# Fitting a minibinder to an archaeal HEPN protein

The binder in this story covers a largely helical surface of an archaeal HEPN domain-containing protein, where aromatic and aliphatic side chains lie among charged ones. All the structures and binding outcomes here are computer predictions, not measurements.

The target sequence: MLVVALEELNSALQYLLKAKEKLENGGSASLELWFARAKLEVFLAKLSLKHGLEEAAIPKFRGKVDLNSEFMKKLIEELGFTAEAYRSGRFEDAFRIGWHVREALTKLL

The starting binder, 87 residues long: SNKEKLKKLLDEVAKENGDDIELWNEVYEAAVKYLSDSELEKLVKEIKQAIKEGKTEDVFALAISMLGQKGNKEVYKEIKKLVKKRN

Predicted complex (target, then binder):
């Protein structure tokens, strides 16, 4: 349980990078997006369990989503901020930013 | 049935990964409890594709993701329970 969750977050990032590449090439990114959210879900669950963070405290996602490479770039940048916050011990920030990305992916799927 | 197909696939994954069968039985029970038949069908399809691509290590995350799509507090509590048990 106390395993560092960064591996899952990095995996989510790699799936988003692949999704971006596939969309740039006119291909389907459905599987990559599904895996990206899956890994992010596990990361957030581990963070919640270890640091007592609650998803219910996070404001409801209201952002616009687009299934294109530009939007993937935005999500990748946000997971980068998630990783930075995590490495810096700002776990509440990492959880909030990461949950926002999870919600955007849910809306895309 | 999709329940039977899912059970067979999860047993196969548990064997291939060398995982605790009790964990995978709990994954199965959660999926049957919370997912509609159409959602179970989609999960079966995604797991088959993951196995075909040699990504059986990601099947747990796929199951968690499908449960997470439900978006309710009861299901998210189950997700945390399963994640805790895996570690």
């Amino acid at each position: 349980m106390l395993v560092v969750a960064l591996e899952e977050l990095n995996s989510a990032l790699q799936y988003l990078l692949k999704a971006k590449e596939k969309l740039e090439n006119g291909g389907s990114a459905s599987l990559e997006l599904w895996f990206a959210r899956a890994k992010l879900e596990v990361f957030l669950a581990k963070l919640s369990l270890k640091h007592g963070l609650e998803e219910a405290a996070i404001p409801k996602f209201r952002g616009k989503v687009d299934l294109n490479s530009e939007f993937m770039k935005k999500l990748i940048e946000e997971l980068g901020f998630t990783a930075e916050a995590y490495r810096s011990g700002r776990f509440e920030d990492a959880f909030r930013i990461g949950w926002h990305v999870r919600e955007a992916l849910t809306k895309l799927l | 049935s999709n329940k039977e197909k899912l059970k067979k696939l999860l047993d196969e994954v548990a064997k291939e990964n060398g995982d605790d069968i009790e964990l995978w039985n709990e994954v199965y029970e959660a999926a049957v409890k919370y997912l509609s038949d159409s959602e179970l069908e989609k999960l079966v399809k995604e797991i088959k594709q993951a196995i075909k691509e040699g990504k059986t290590e990601d099947v747990f995350a796929l199951a968690i993701s499908m449960l997470g799509q439900k978006g309710n507090k009861e299901v998210y509590k189950e997700i945390k329970k399963l994640v805790k048990k895996r570690n």

Each trial mutates the incumbent, the best design so far, and is compared with it.

## Trial 1: positions 68 and 76

The mutations are G to K at position 68 in helix 4 and Y to R at position 76 in helix 5. The glycine's backbone hydrogen-bonds to target R102, and the tyrosine rests against target E55 and W99.

Predicted engagement of the target wanes sharply. No reliable pose emerges, though two new positive charges near R102 may be unwelcome.

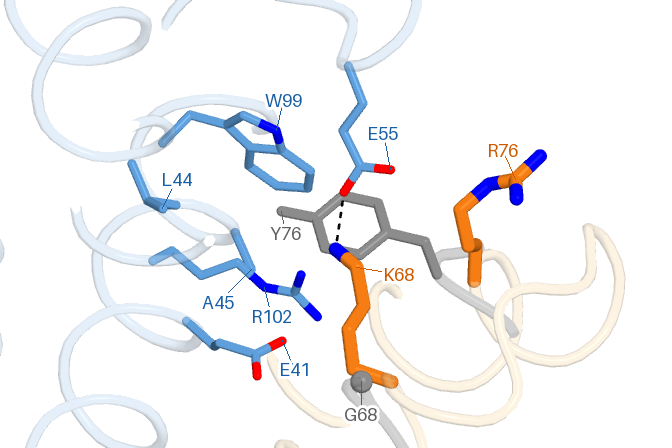
G68K and Y76R near target E55, W99 and R102, with old side chains gray, new ones orange and target residues blue. Each close-up shows one of several predicted models, with close polar atoms joined by dashes; the text goes by what most predictions agree on, which may be fewer bonds.

## Trial 2: positions 62 and 76

L to V at position 62 in helix 4 accompanies Y to V at position 76. The leucine touches target W34 and F35, the tyrosine target E55 and W99.

The variant loses predicted affinity. V62 reaches only F35 and V76 only E55, suggesting that valine is too short to cover either tryptophan.

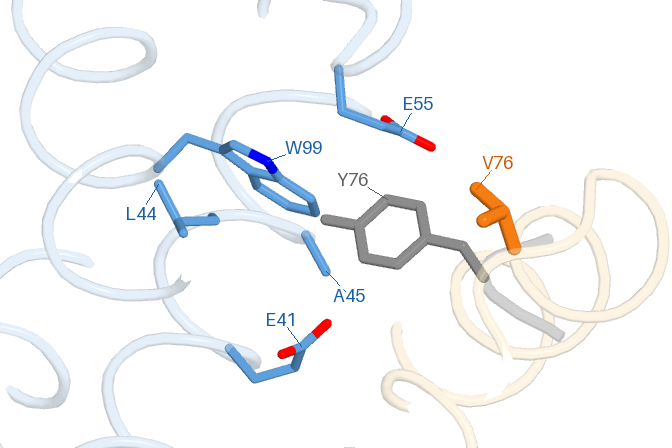
Y76V near target E55 and W99.

## Trial 3: positions 46 and 58

Next come E to N at position 46 in helix 3 and D to E at position 58 in helix 4. E46 grazes target L31 and W34. D58 hydrogen-bonds to target Y15, touches F35 and forms a salt bridge with K39.

Following these mutations, the modelled complex is more stable, and both are kept. E58 preserves those interactions and also lies against Y15, plausibly thanks to its extra methylene. N46 only brushes W34.

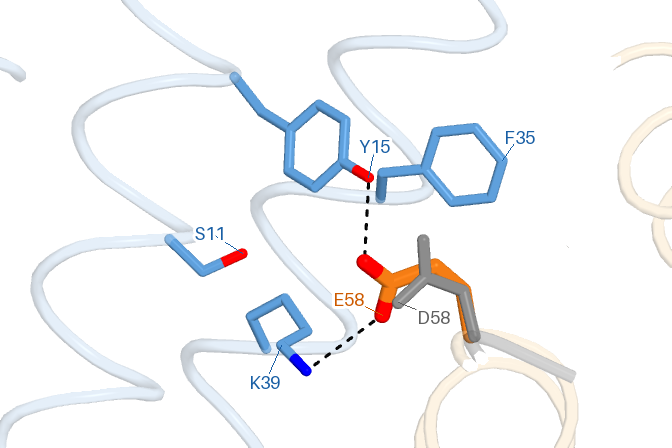
D58E among target Y15, F35 and K39.

## Trial 4: positions 58 and 80

E to F at position 58 replaces the partner of target Y15 and K39. K to R at position 80, in helix 5, replaces a lysine that hydrogen-bonds to target S48, touches L49 and pairs with E55.

The expected effect is much weaker binding, with no dependable pose. Phenylalanine cannot make glutamate's polar bonds, but arginine may share the blame.

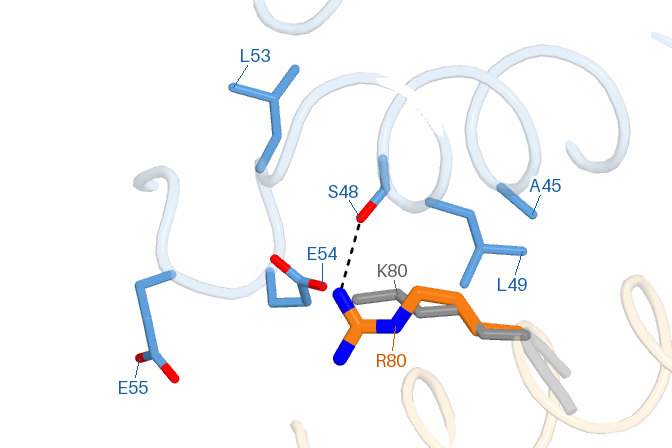
K80R beside target S48, L49 and E55.

## Trial 5: positions 62 and 69

L to E at position 62 comes with Q to L at position 69, both in helix 4. In the incumbent, they touch target F35 and W34, respectively.

If these mutations go ahead, the incumbent is predicted to be the far better binder. L69 meets target R37, while E62 sits against W34 and F35, probably a costly place for a charge. Elsewhere, binder K42 loses target W34, and binder Y76 and K80 lose their bonds to target R102 and E55.

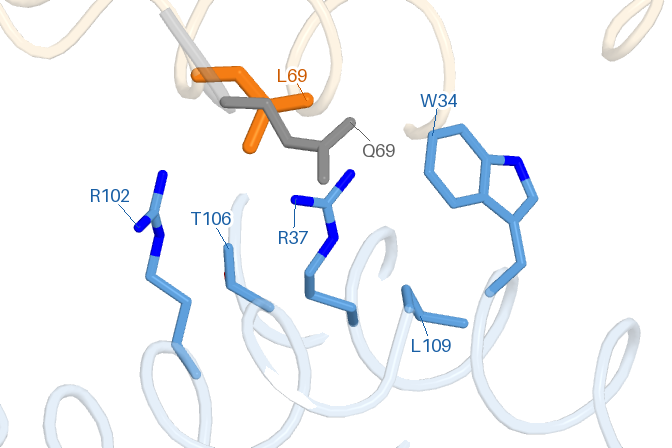
Q69L near target W34 and R37.

## Trial 6: positions 65 and 84

This trial combines S to V at position 65 in helix 4 with K to L at position 84 in helix 5. The serine hydrogen-bonds to target R37 and touches A38; the lysine skims target L49.

Modelled engagement falls steeply. L84 still only skims L49. V65 contacts target W34, R37 and A38, but the hydrogen bonds to R37 vanish, a likely cause. Binder Y76 also loses its bond to target R102.

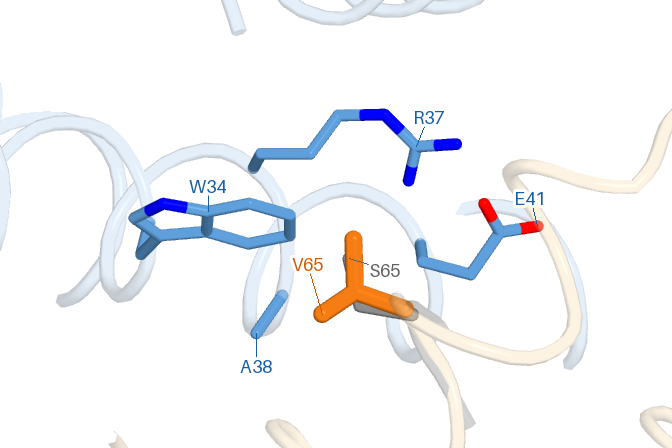
S65V among target W34, R37 and A38.

## Trial 7: positions 76 and 83

Helix 5 receives Y to H at position 76 and V to M at position 83. The tyrosine touches target E55 and W99 and hydrogen-bonds to R102. The valine nestles among target A45, K46 and L49.

The variant loses a great deal of predicted affinity. With no trustworthy pose, contacts cannot tell us whether the smaller ring or the longer methionine is responsible.

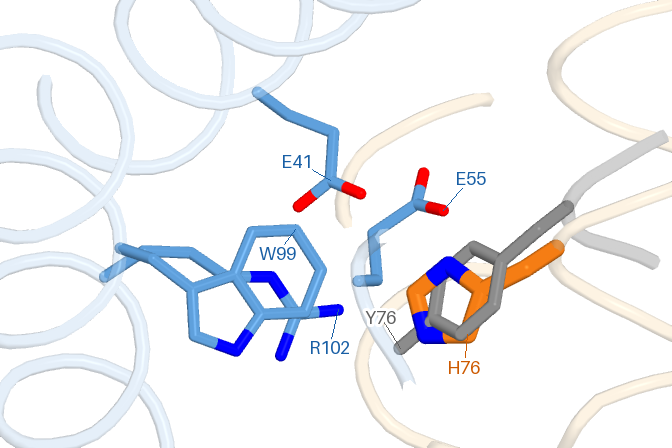
Y76H near target E55, W99 and R102.

## Trial 8: position 55

K to E at position 55 reverses the charge of a binder loop residue lying against target F35.

Following this mutation, the computed complex is less stable. The glutamate keeps F35 and gains a hydrogen bond to target Y15, while binder Q69 loses target W34. Repulsion from the binder's own E58, also bonded to Y15, might outweigh the gain.

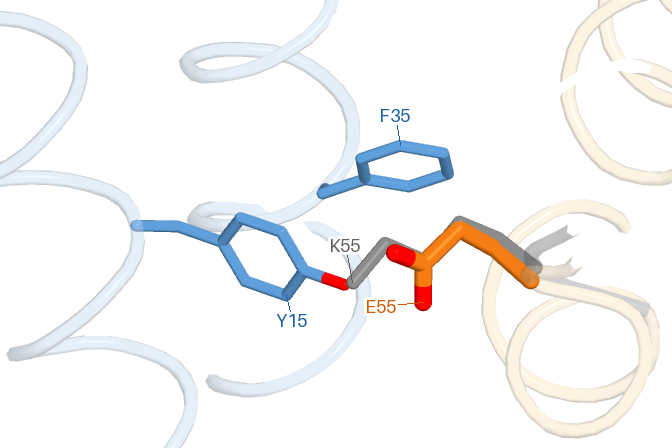
K55E beside target Y15 and F35.

## Trial 9: positions 46 and 76

N to Y at position 46 enlarges a residue that brushes target W34. Y to F at position 76 removes the hydroxyl from the partner of target E55, W99 and R102.

The predicted effect is weaker binding. Y46 touches target L31 and hydrogen-bonds to W34, and F76 contacts target A45, S48, E55, F95 and W99. The added packing apparently fails to repay the losses: the R102 bond, binder A50's contact with target F35, and binder E58's packing against target Y15.

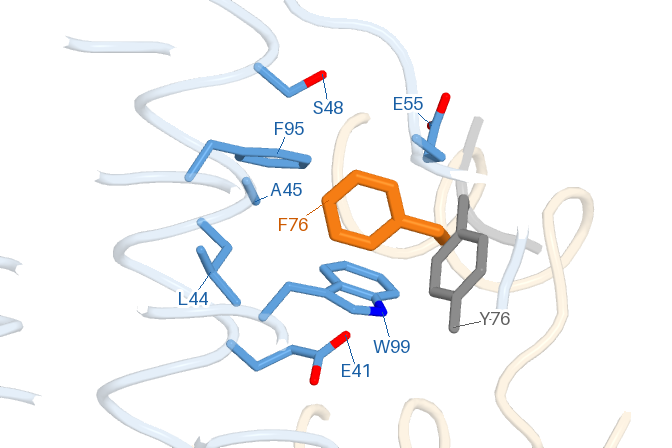
Y76F among target A45, S48, E55, F95 and W99.

## Trial 10: positions 76 and 87

Y to F at position 76, again removing the hydroxyl near target R102, now joins N to K at position 87, the terminal residue that grazes target K46.

Should these go ahead, the incumbent is expected to remain the better binder. K87 finds no lasting partner. F76 packs as before, the same losses recur, and binder K80 loses its salt bridge. The repetition points toward the phenylalanine without isolating it.

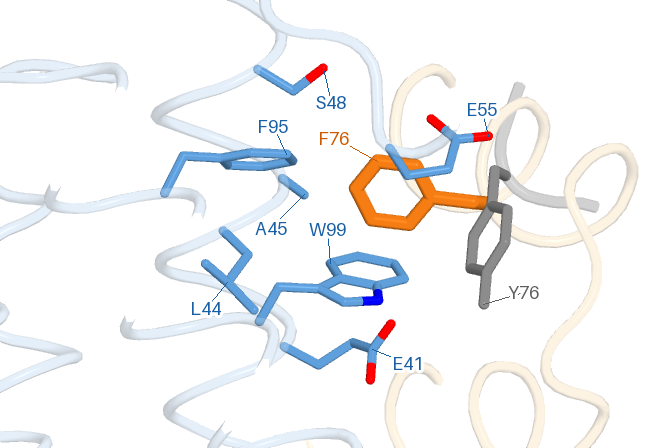
Y76F near target E55, F95 and W99.

## Trial 11: positions 42 and 61

The mutations are K to Y at position 42 in helix 3 and A to P at position 61 in helix 4. The lysine touches target W34, the alanine target A38.

Predicted engagement wanes. Yet Y42 adds a hydrogen bond to W34, and P61 adds target K39 and V42. The contacts do not explain the decline; proline may strain the helix.

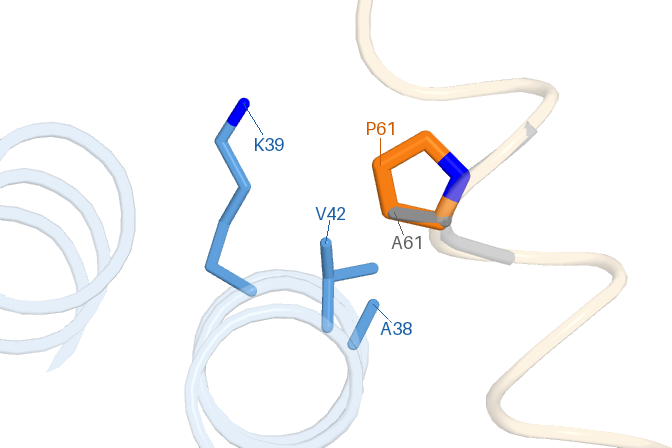
A61P beside target A38, K39 and V42.

## Trial 12: positions 64 and 80

I to R at position 64 in helix 4 accompanies K to Y at position 80. The isoleucine leans on target E41, and the lysine engages target S48, L49 and E55.

The variant suffers a large loss of predicted affinity, and its placement is uncertain. Tyrosine cannot replace the lysine's salt bridge, and arginine may crowd the interface.

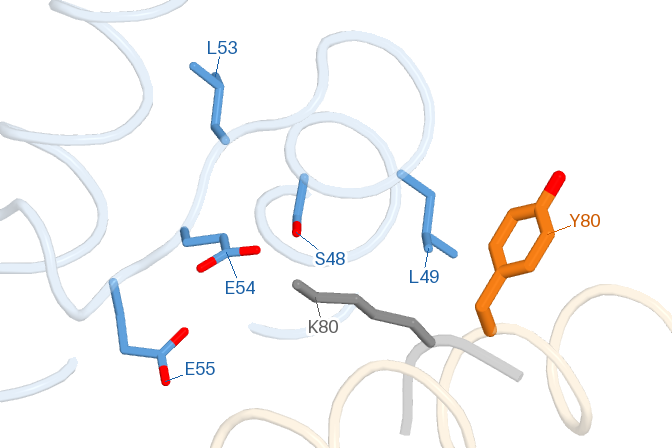
K80Y near target S48, L49 and E55.

## Trial 13: positions 53 and 69

E to Q at position 53 in helix 3 joins Q to L at position 69. E53 scarcely reaches target L31, while Q69 touches target W34.

Following these mutations, the modelled complex is more stable, and the variant becomes the incumbent. Q53 settles against L31, and L69 spans target W34, R37 and T106. Either could help, and the result suggests that E62 was the main problem in trial 5.

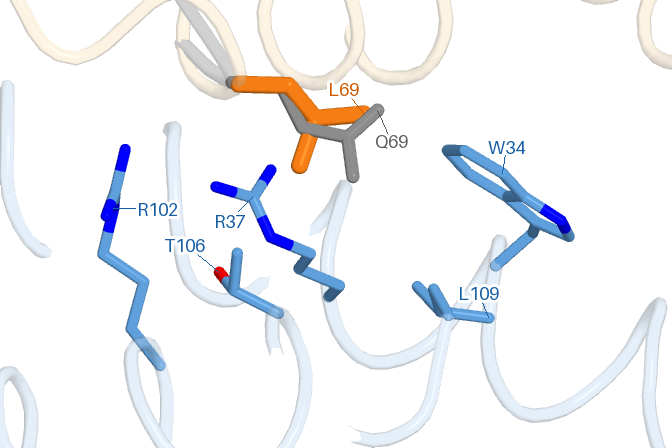
Q69L among target W34, R37 and T106.

## Trial 14: positions 58 and 66

Helix 4 receives E to Y at position 58 and M to W at position 66. The glutamate bonds to target Y15 and K39; the methionine lies against target W34.

The expected effect is far weaker binding. Y58 retains the packing but neither the hydrogen bond nor the salt bridge. W66 touches W34 while binder K42, N46 and L62 lose it, so bulk may compound the missing polar bonds.

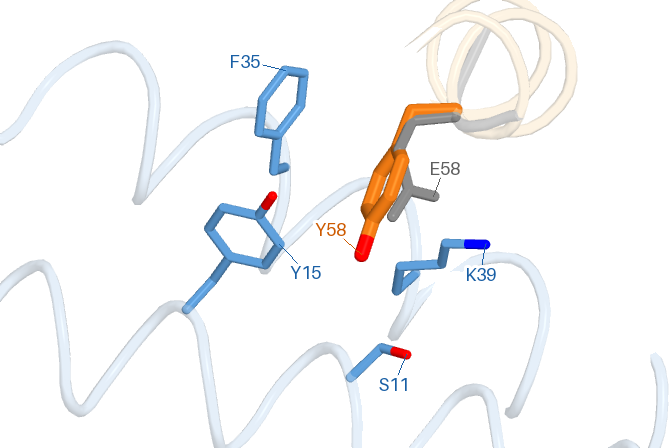
E58Y beside target Y15, F35 and K39.

## Trial 15: position 62

L to F at position 62 enlarges a side chain that now touches target W34 and F35.

If this goes ahead, the incumbent is predicted to stay the better binder. F62 reaches both rings, but binder N46, Q49 and A50 lose target W34, L31 and F35, respectively. The larger residue may prop helix 3 away from the surface.

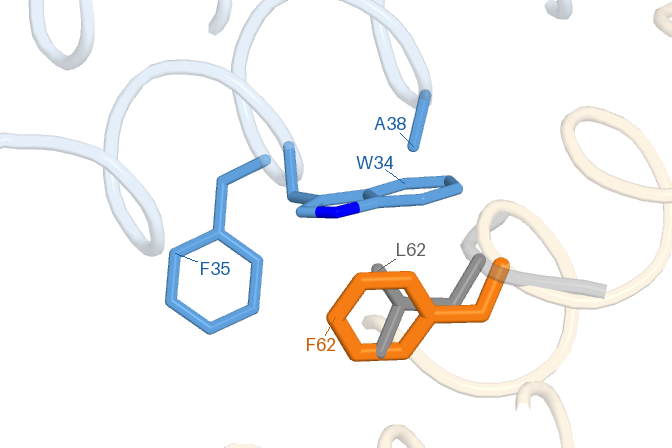
L62F near target W34, F35 and A38.

## Trial 16: position 42

K to Q at position 42 neutralizes a residue resting on target W34.

Predicted engagement intensifies, and the mutation is kept. Glutamine touches the same tryptophan, so the contacts offer no explanation. A modest, uncharged side chain may be cheaper to shield from water here.

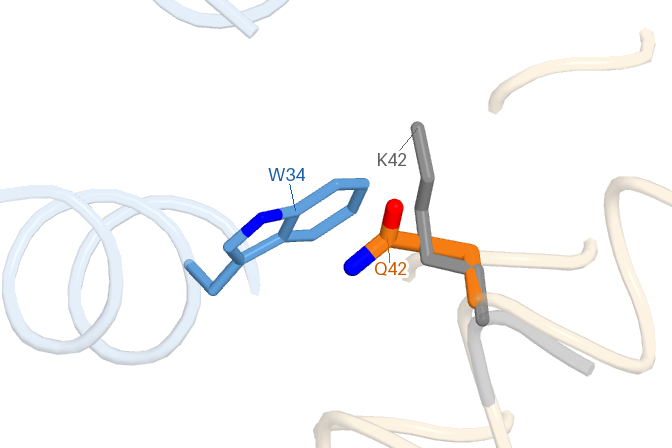
K42Q beside target W34.

## Trial 17: positions 69 and 81

L to M at position 69 comes with K to R at position 81 in helix 5. The leucine covers target W34, R37 and T106; the lysine has no consistent target partner.

The variant gains predicted affinity, and both mutations carry forward. Neither changes partners. Flexible methionine may fit more snugly, though an indirect contribution from arginine remains possible.

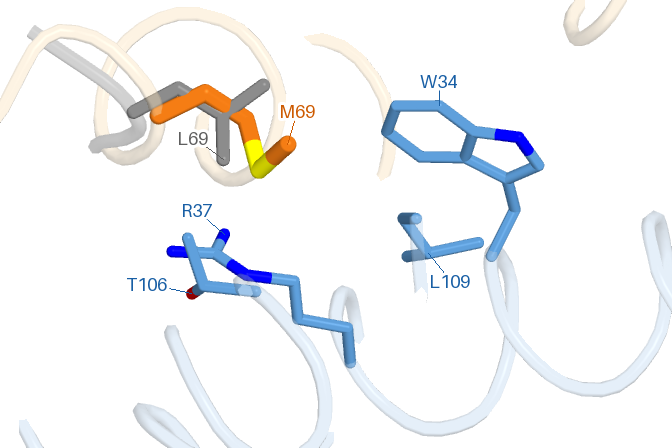
L69M among target W34, R37 and T106.

## Trial 18: positions 64 and 79

I to V at position 64 accompanies I to V at position 79 in helix 5. I64 leans on target E41, and I79 grazes target A45.

Following these mutations, the computed complex is more stable, and both stay. V64 only brushes target E41 and V42, and V79 brushes E41, while binder S65 gains packing against E41. Trimming the side chains may let the helices settle closer.

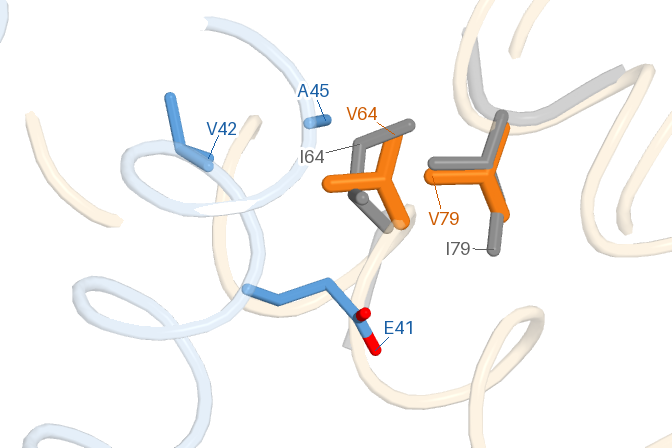
I64V and I79V near target E41, V42 and A45.

## What this target wants

The best design comes from trial 18 and is predicted to bind far better than the start. It carries K42Q, E46N, E53Q, D58E, I64V, Q69M, I79V and K81R.

Its sequence: SNKEKLKKLLDEVAKENGDDIELWNEVYEAAVKYLSDSELEQLVKNIKQAIKQGKTEEVFALAVSMLGMKGNKEVYKEVKRLVKKRN

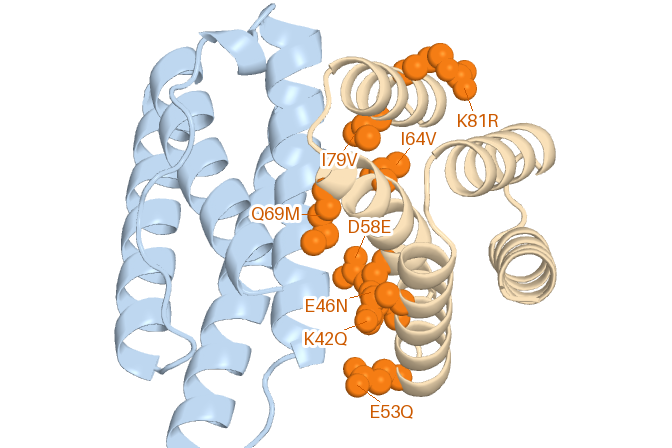
The final complex, with the target pale blue, the binder pale orange and side chains that differ from the start as orange spheres.

The predictions favor covering target W34 and F35 with medium-sized hydrophobic side chains, leucine at binder position 62 and methionines at 66 and 69, edged by neutral amides at 42 and 46. Near target A38 and E41, they favor small residues: alanine at 61 and valines at 64 and 79.

Polar anchors complete the modelled interface. Binder E58 bonds to target Y15 and K39, binder S65 to target R37, the backbone of binder G68 to target R102, and binder K80 to target S48. The predictions also favor keeping tyrosine at 76 against target E55 and W99, and valine at 83 against target A45 and L49.

They disfavor replacing those anchors with aromatic or hydrophobic residues, putting a charge or a ring at 62, an acid at binder position 55, proline at 61, or long basic side chains at 64 and 68. Most of these preferences are inferred from paired mutations, but together they suggest that well-sized side chains and intact polar bonds matter more than added contacts.